# An antibody Fv against a Piscirickettsia MqsR family toxin

Target sequence: MIKKGTSFTKPTYCLDSIKAEFDRVESLRMTGIASRSIAELDFTLQDVVDCIQELEDNNFYKTMAPYTKGFTANHDVYKINYLEVDLYIKFQKVKDFFIVSFKEE

Starting Fv sequence: VH: QVQLQESGPGLVKPSETLSLTCTVSGSSLTGQRWHWVRQPPGKGLEGLGVILSRGKTFYNSALMSRVTISKDNSKSQVSLKMSSLTAADTAVYYCARDDIMVPLDVWGQGTTVTVSS VL: DIQMTQSPSSLSASLGDRVTISCSASQGIRSSLNWYQQKPDGTVKLLIYYASRLQSGVPSRFSGSGSGTDYTLTISSLQPEDIATYYCQQNKNYLVTFGGGTKLEIK

Predicted structure:
């Protein structure tokens, strides 16, 4: 049984599916918080695409269950050093994949 | 809701320096980019430059020697300075927000600047 | 700087007409192409971003298409409130550049 806020050692989503979805700037979907964080890093949206395409299974950090009842989507968290920045990147899928966080850790 | 308001002198003399301020309400300056755009009478829109969240700037190559864009996050103000004015710099000047997923989505109403003796 | 060439420079059409405006970039811009409406009073409003995405609150008669260097704005059925000048603009990198504009008048 999964508790709220529990971390897991296996991703909920296939990384290749995430990379297939976010292979172009036009296909990016993200929260307002993620987009502001990207702008604060002075990254372009192409930098975001390129960074996601560099992710590998060994960049997986943890899966988080949502804290709030009524949410059904887990968050997969990846960590990577990209363009000399240590990044914390969080994905979820409700209907479609979303970048929930893209920030400096 | 986010609002942008340009302010500054309406009439300036040739060879002087133009100073304009864009005051932003309803949002922080951080996490976004800020553009200055102008429109000479009867002509099209011309981008002057942009300031990024960390303060890096990029300028229109034809104007870069005369243009400086800066911001003050604590005052929610974005500034434009343009030196060595000529009559060709007469225009309406706009500031605009770049919320990187939706570029230049909010514009100010514009302020008219006339460069005349 | 990436140059944007917009055509026509002016256009006159009847209410209900389908109107098409073209925009060409000096290099590929990977759909980083946006369309703006400037009303006669000078106010500027985003219509379309990333070539084809309709901005919130913009009527569905506006649509955008294109890829690479060539892009199009279409108004499917011209309305009286569409009297304006329309600009394309690229944002592939940080610095933006605009097309020359298309002044739209209604007969």
């Amino acid at each position: 049984m999964i508790k709220k806020g529990t971390s897991f050692t296996k991703p909920t989503y296939c990384l290749d599916s995430i990379k297939a979805e976010f292979d172009r700037v036009e296909s990016l979907r993200m929260t307002g918080i993620a987009s502001r964080s990207i702008a604060e890093l002075d990254f372009t949206l192409q930098d975001v695409v390129d960074c996601i395409q560099e992710l590998e299974d060994n960049n997986f950090y943890k899966t988080m269950a949502p804290y709030t009842k009524g949410f059904t989507a887990n968050h997969d968290v990846y960590k990577i050093n990209y363009l000399e920045v240590d990044l914390y990147i969080k994905f979820q899928k409700v209907k479609d994949f979303f970048i929930v966080s893209f920030k400096e850790e | 809701q986010v609002q942008l308001q340009e302010s500054g002198p309406g009439l300036v003399k040739p060879s002087e320096t133009l100073s304009l301020t864009c005051t932003v309400s309803g949002s922080s300056l951080t996490g976004q980019r800020w553009h200055w755009v102008r429109q000479p009478p009867g002509k099209g829109l011309e981008g002057l430059g942009v300031i990024l969240s960390r303060g890096k700037t990029f300028y229109n190559s034809a104007l870069m020697s005369r243009v400086t864009i800066s911001k003050d996050n604590s005052k929610s103000q974005v500034s434009l300075k343009m030196s060595s004015l000529t009559a060709a710099d007469t225009a309406v000047y706009y500031c605009a927000r770049d919320d990187i997923m939706v570029p230049l989505d909010v514009w100010g109403q514009g302020t008219t600047v006339t460069v005349s003796s | 700087d990436i140059q944007m060439t917009q055509s026509p420079s002016s256009l006159s059409a009847s209410l209900g007409d389908r109107v098409t405006i073209s925009c060409s970039a000096s290099q590929g811009i990977r759909s980083s192409l946006n369309w703006y409406q400037q009303k006669p009073d000078g106010t500027v409003k985003l219509l379309i971003y990333y070539a084809s995405r309709l901005q919130s609150g913009v009527p569905s008669r506006f649509s955008g298409s294109g890829s690479g260097t060539d892009y199009t704005l279409t108004i499917s059925s011209l309305q009286p409130e569409d009297i304006a000048t329309y600009y394309c603009q690229q944002n592939k990198n940080y610095l933006v550049t605009f097309g020359g504009g298309t002044k739209l008048e209604i007969k």

The target was an MqsR family toxin from a type II toxin-antitoxin system. In the starting model, the heavy chain (HC) met the target helix running through Ser35–Leu41 and the Asp42–Thr44 loop after it, with HC Ile100 lying against target Ser35, Ile38, Ala39 and Leu45. The light chain (LC) covered target Val25, Glu26 and Gln46 and also reached the loop.

All structures and outcomes here were computed, and none was measured. Binder residues carry HC or LC, and numbering is sequential along each chain. Each candidate was made from, and compared with, the best design so far, called the parent.

## Target Glu26 and the Asp42 loop

For LC Ser31His with LC Tyr94Lys, predicted binding got worse. In the parent, LC Ser31 rested against target Glu26, while LC Tyr94 hydrogen-bonded to the backbone of target Asp42 and lay against Thr44. The candidate could not be placed reliably, so its contacts were unknown, and this comparison could not separate the two mutations.

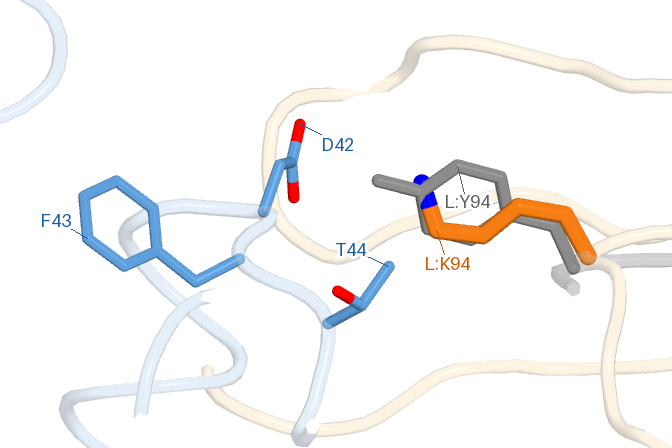
LC Tyr94Lys, laid onto the parent's pose near target Asp42, Phe43 and Thr44, with the old side chain gray, the new one orange and target residues blue. These views use one predicted model apiece and draw its polar contacts as dashes; the discussion ignores those that don't recur across predictions.

The binding outlook for LC Ser31His alone was predicted to be negative. A bulkier ring replaced the small serine beside target Glu26, and no dependable pose emerged. Histidine may have fitted this spot poorly, and it could have accounted for the previous loss.

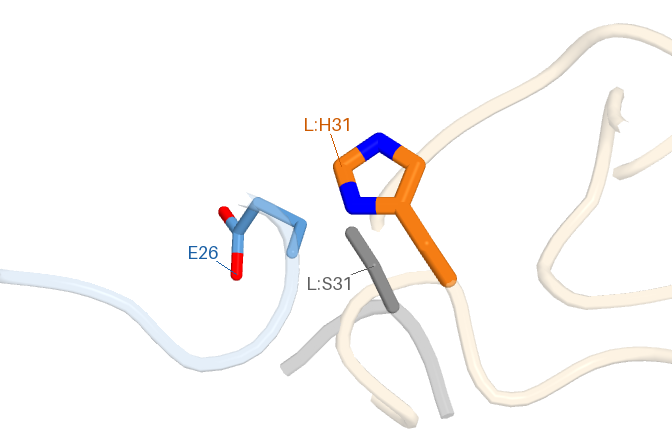
LC Ser31His beside target Glu26.

The HC Arg54Tyr form was predicted to grip the target less tightly. The arginine had hydrogen-bonded to the backbone of target Glu40, lain along Glu40, Leu41 and Asp42, and formed a salt bridge with Glu104. The tyrosine's placement was uncertain, but losing a positive charge among these acidic residues was a plausible cost.

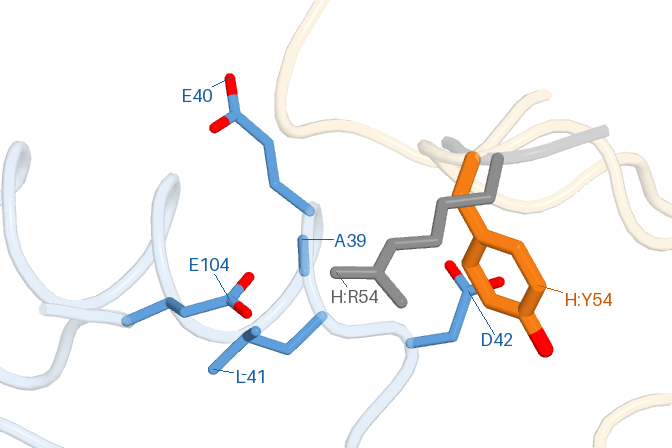
HC Arg54Tyr, laid onto the parent's pose near target Glu40, Leu41, Asp42 and Glu104.

For HC Gln32Glu with LC Ser31Pro, the computed call was weakened binding. HC Gln32 had only grazed target Ala39, and LC Ser31 had contacted target Glu26. Proline removes a hydroxyl and constrains the backbone, while glutamate adds negative charge near an acidic site. Without a reliable pose, neither could be singled out. The starting design remained the parent.

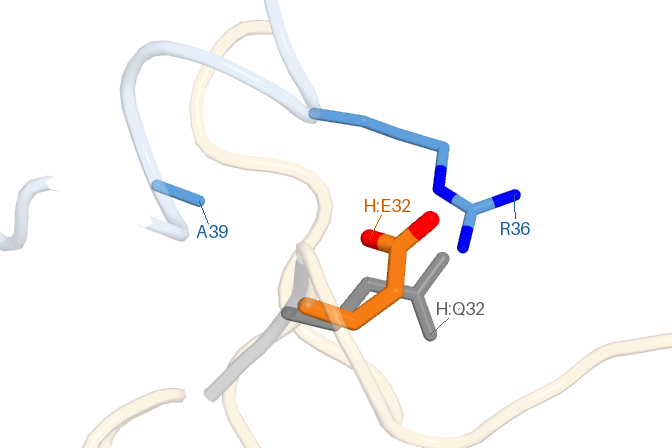
HC Gln32Glu near target Arg36 and Ala39.

When it came to HC Arg33Trp with LC Tyr94Lys, predicted binding got better, and this candidate became the parent. HC Arg33 had hydrogen-bonded to the backbone of target Phe43. The tryptophan bonded to the backbone of target Ala39 instead and spread across Ala39, Asp42, Phe43 and Thr44. LC Lys94 stayed against target Thr44 but lacked the tyrosine's backbone bond in this model. An indole offers both a broad face and a hydrogen-bond donor, which seemed to suit the loop, although the gain belonged to the pair.

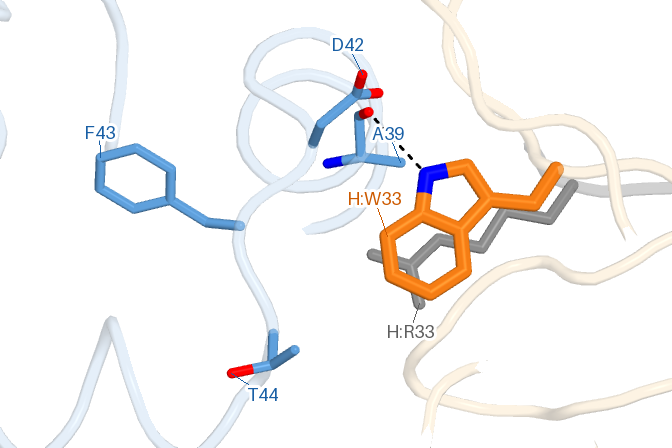
HC Arg33Trp with target Ala39, Asp42, Phe43 and Thr44.

## The heavy chain along the Ser35–Leu41 target helix

HC Ser53Ala had a positive predicted binding outlook and was carried forward. Like serine, alanine sat against target Glu40 and bonded through its backbone to Asp42, so the hydroxyl appeared dispensable. Elsewhere, HC Gly31 gained a backbone hydrogen bond to target Glu40 and LC Arg30 settled against target Gln46, while LC Arg53 lost its bond to the target Glu26 backbone. The benefit may have come from a small shift in how the Fv sat.

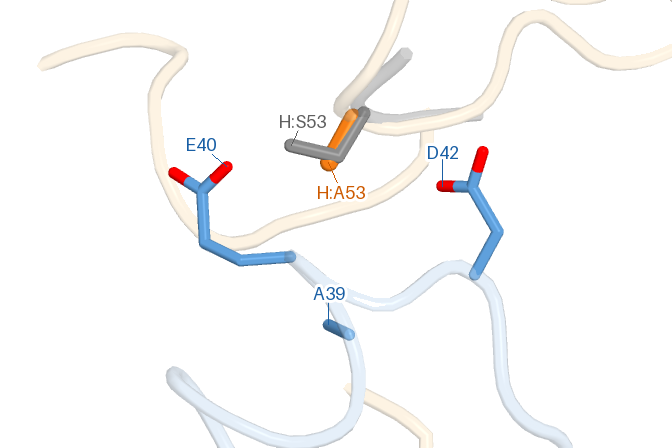
HC Ser53Ala with target Ala39, Glu40 and Asp42.

The HC Met101Val form was expected to hold the target less tightly. Methionine had reached target Met30, whereas the shorter, branched valine only brushed target Ser35 and Leu45. LC Ser31 also lost a hydrogen bond to target Glu26, LC Tyr50 lost its packing there, and LC Arg53 moved its bond from the target backbone at Leu28 to that at Glu26. This hydrophobic patch probably needed methionine's reach.

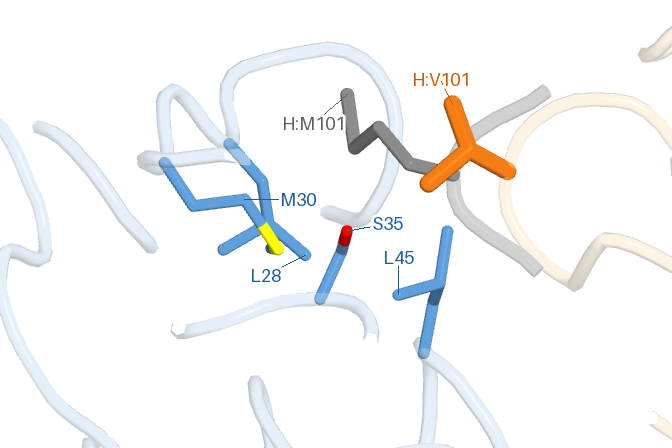
HC Met101Val with target Leu28, Met30, Ser35 and Leu45.

The computed call on HC Ala53Arg with LC Ser31Thr was greatly weakened binding. HC Ala53 had lain close against target Glu40 and Asp42, and LC Ser31 had hydrogen-bonded to target Glu26. Modelling gave no trustworthy arrangement for the candidate. Arginine may have been too large where the backbones met, though threonine's added branch could also have contributed.

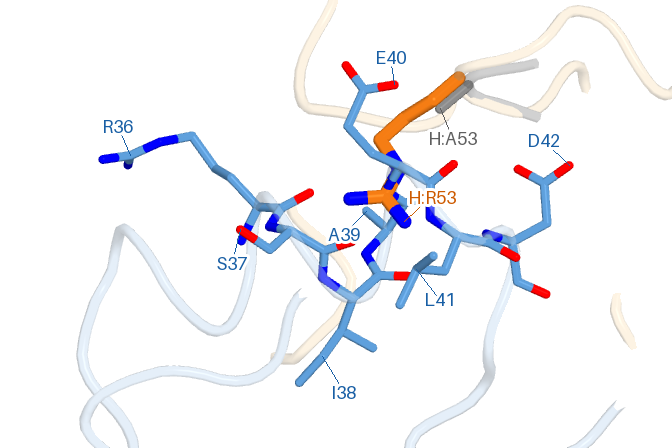
HC Ala53Arg, laid onto the parent's pose along target Arg36 to Asp42.

With HC Thr30Val, modelled binding got worse. Both side chains made only glancing contact with target Glu40, and LC Arg53 regained its bond to the target Glu26 backbone. The contacts did not explain the loss.

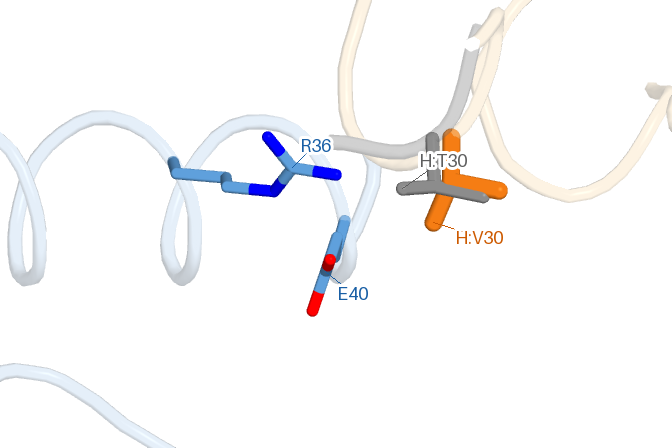
HC Thr30Val near target Arg36 and Glu40.

For HC Leu52Asp, the predicted binding outlook was negative. Leucine had rested on target Asp42, and aspartate kept that contact while bringing two negative charges together. LC Lys94 gained packing and a salt bridge with target Asp42, but HC Gly31 lost its bond to target Glu40. Repulsion and the lost bond probably outweighed the new ion pair.

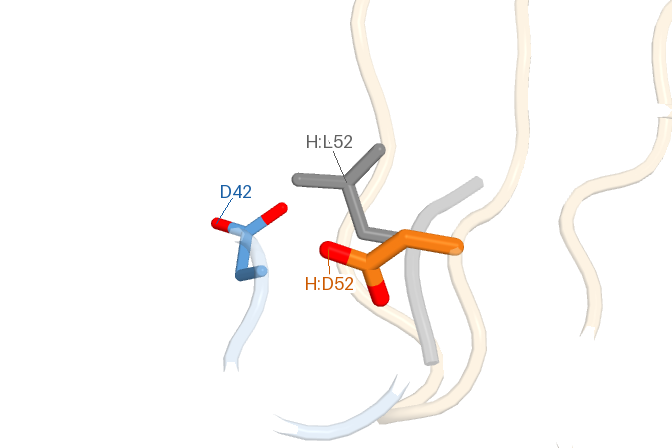
HC Leu52Asp beside target Asp42.

The form carrying HC Ala53Phe and LC Ser32Trp was predicted to grip far less tightly. Large aromatic groups replaced the alanine against target Glu40 and a serine that had just reached target Val25, and the complex could not be modelled with confidence. Crowding at HC position 53 would fit both this result and the arginine one, but neither mutation there was tested alone.

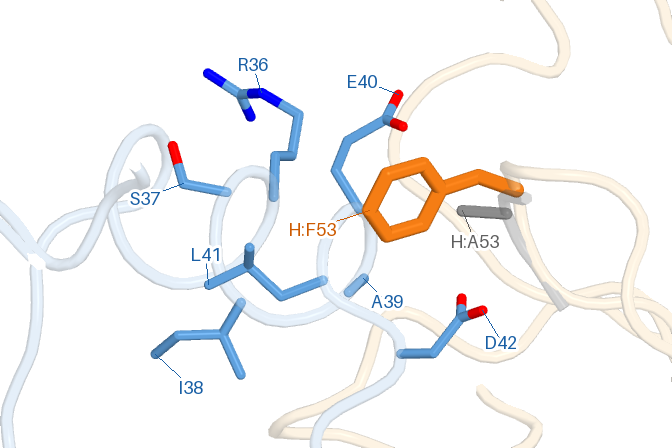
HC Ala53Phe, laid onto the parent's pose along target Arg36 to Asp42.

HC Gly31Arg drew a computed call of weakened binding. Glycine's backbone bond to target Glu40 gave way to contact with target Arg36, putting two positive charges side by side. LC Tyr50 lost its packing against target Glu26, although LC Arg53 gained a bond to that residue's backbone. The site was largely acidic, but the nearest charge apparently mattered more.

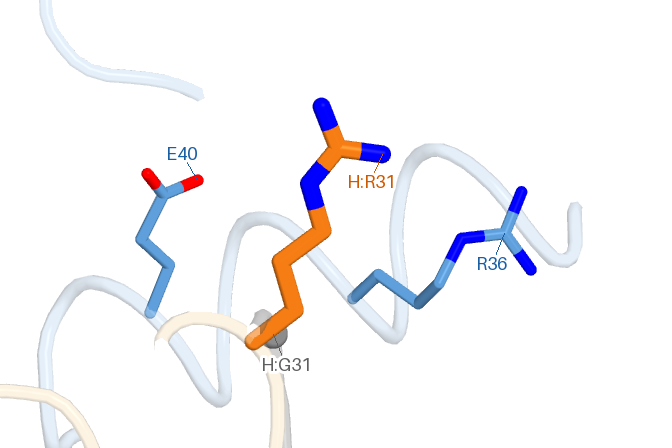
HC Gly31Arg with target Arg36 and Glu40.

## Target Val25, Gln46 and the neighboring loops

When it came to LC Ser32Asn, predicted binding got better, and the candidate became the parent. Serine had scarcely met target Val25, whereas asparagine packed against it and hydrogen-bonded to target Gln46. A slightly longer, neutral amide seemed able to span the gap and serve both a nonpolar and a polar neighbor.

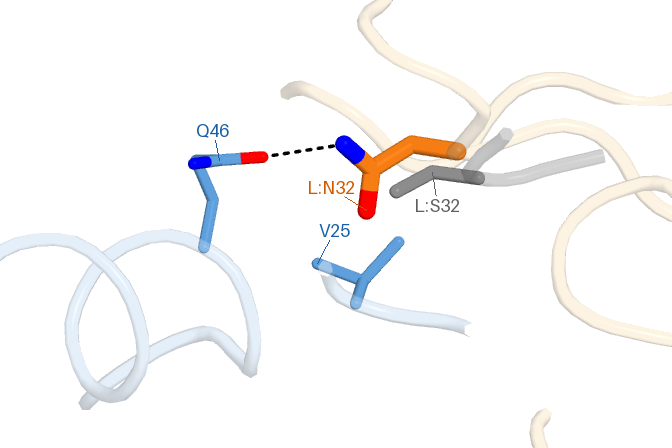
LC Ser32Asn with target Val25 and Gln46.

The modelled binding outlook for HC Leu52Tyr was negative. Tyrosine lay against target Asp42 as leucine had, but LC Lys94 lost its contact with target Thr44. The larger ring may have disturbed the fit around the loop. Together with the aspartate result, this suggested a preference for a medium-sized nonpolar side chain.

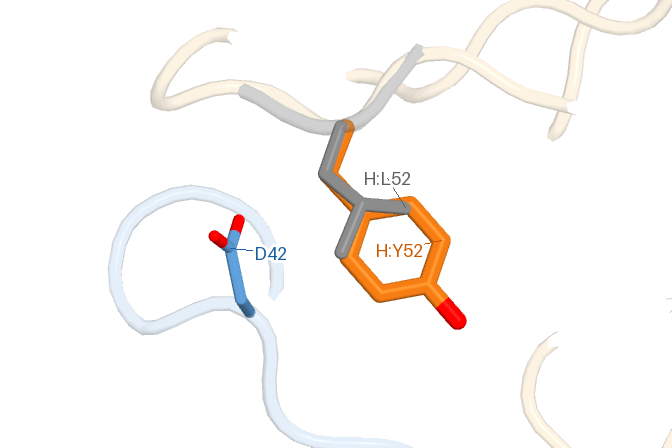
HC Leu52Tyr beside target Asp42.

The LC Asn32Asp form was predicted to hold the target far less tightly. The contacts with target Val25 and Gln46 disappeared, and aspartate found no lasting partner. The hydrogen bonds from LC Ser31 to target Glu26 and from LC Arg53 to the target Leu28 backbone went too. Aspartate matches asparagine in size, so the likely causes were the missing amide donor and a new negative charge near target Glu26.

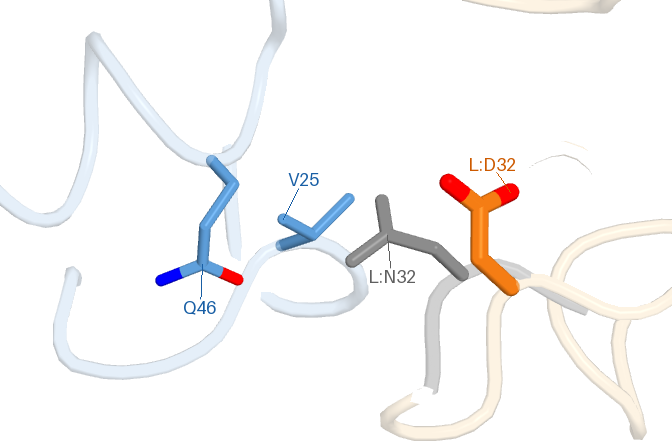
LC Asn32Asp with target Val25 and Gln46.

For LC Ser31His with LC Asn32Ser, the computed call was greatly weakened binding. Histidine touched target Glu26 without the hydrogen bond that serine had made, and the restored LC Ser32 held neither target Val25 nor Gln46. Each residue had already fared worse in a single-position comparison, and the loss of adjacent hydrogen bonds plausibly added up.

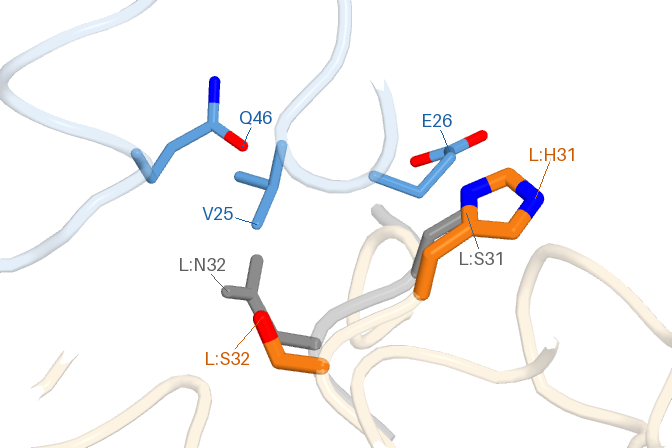
LC Ser31His and LC Asn32Ser with target Val25, Glu26 and Gln46.

With LC Asn32Ser and LC Arg53Pro, predicted binding got worse. LC Ser32 only skimmed target Val25 and made no bond to Gln46. LC Arg53 had lain against target Glu26 and bonded to the Leu28 backbone, while proline, which has no donor, kept just a faint contact with Glu26. Since the return to serine undid an earlier gain, proline's share was unclear.

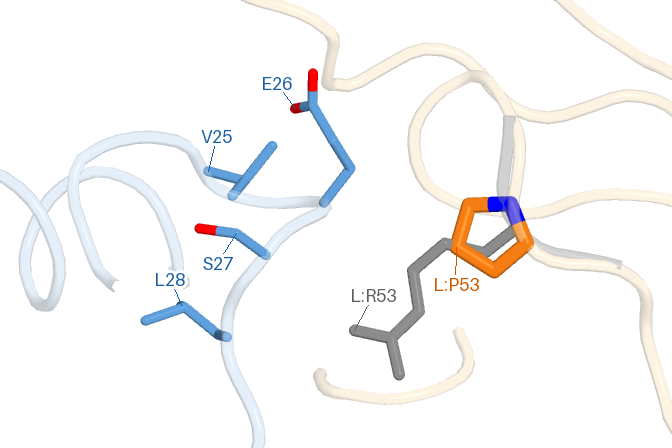
LC Arg53Pro near target Val25, Glu26, Ser27 and Leu28.

The predicted binding outlook for HC Met101Val with LC Arg53Pro was strongly negative. In this parent the methionine contacted both target Met30 and Leu45, and valine kept only Met30. Proline gave up the arginine's hold on target Glu26 and Leu28 and made no stable contact of its own. Weakening both chains' contacts at once may have explained the size of the drop.

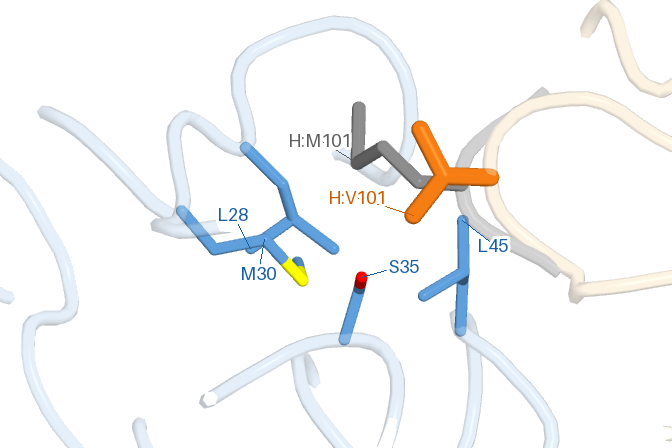
HC Met101Val with target Leu28, Met30, Ser35 and Leu45.

## The whole interface

The best design carried HC Arg33Trp, HC Ser53Ala, LC Ser32Asn and LC Tyr94Lys. It was predicted to bind far better than the start, and its interface was modelled with confidence.

Final Fv sequence: VH: QVQLQESGPGLVKPSETLSLTCTVSGSSLTGQWWHWVRQPPGKGLEGLGVILARGKTFYNSALMSRVTISKDNSKSQVSLKMSSLTAADTAVYYCARDDIMVPLDVWGQGTTVTVSS VL: DIQMTQSPSSLSASLGDRVTISCSASQGIRSNLNWYQQKPDGTVKLLIYYASRLQSGVPSRFSGSGSGTDYTLTISSLQPEDIATYYCQQNKNKLVTFGGGTKLEIK

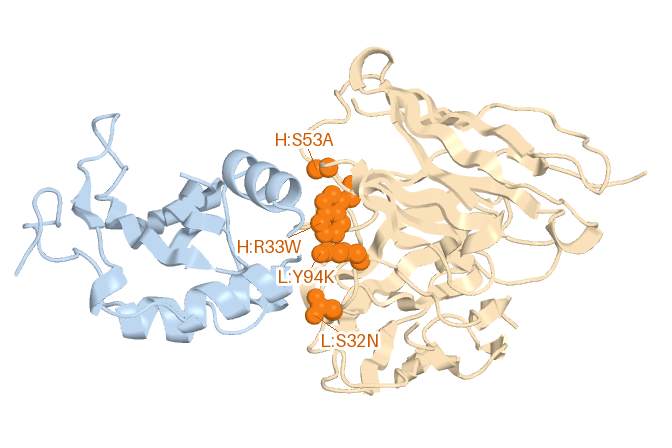
The final complex, with the target pale blue, the binder pale orange and side chains that differ from the start as orange spheres.

Around target Ala39–Thr44, the predictions favored close packing combined with backbone hydrogen bonds. HC Trp33 and LC Lys94, adopted together, supplied both, with the lysine bonding to the target Asp42 backbone in the final model. Nearby, the preferred residues were small at HC Gly31 and Ala53, medium and nonpolar at HC Leu52, and positive at HC Arg54. HC Ile100 and the long side chain of HC Met101 covered the hydrophobic surface of target Met30, Ile38, Ala39 and Leu45.

On the light-chain side, the predictions favored hydrogen-bond donors of suitable length: LC Ser31 for target Glu26, LC Asn32 for target Gln46 and LC Arg53 for the target Leu28 backbone. LC Tyr50 added packing and LC Arg30 a salt bridge to target Asp50, though these, like HC Ile100, were never varied.

The predictions disfavored like charges beside target Asp42 or Arg36, an acid at LC position 32, histidine at LC position 31 and valine at HC position 30 or 101. Bulk at HC position 53 and prolines in the light-chain loops also looked worth avoiding, though that evidence came only from paired mutations.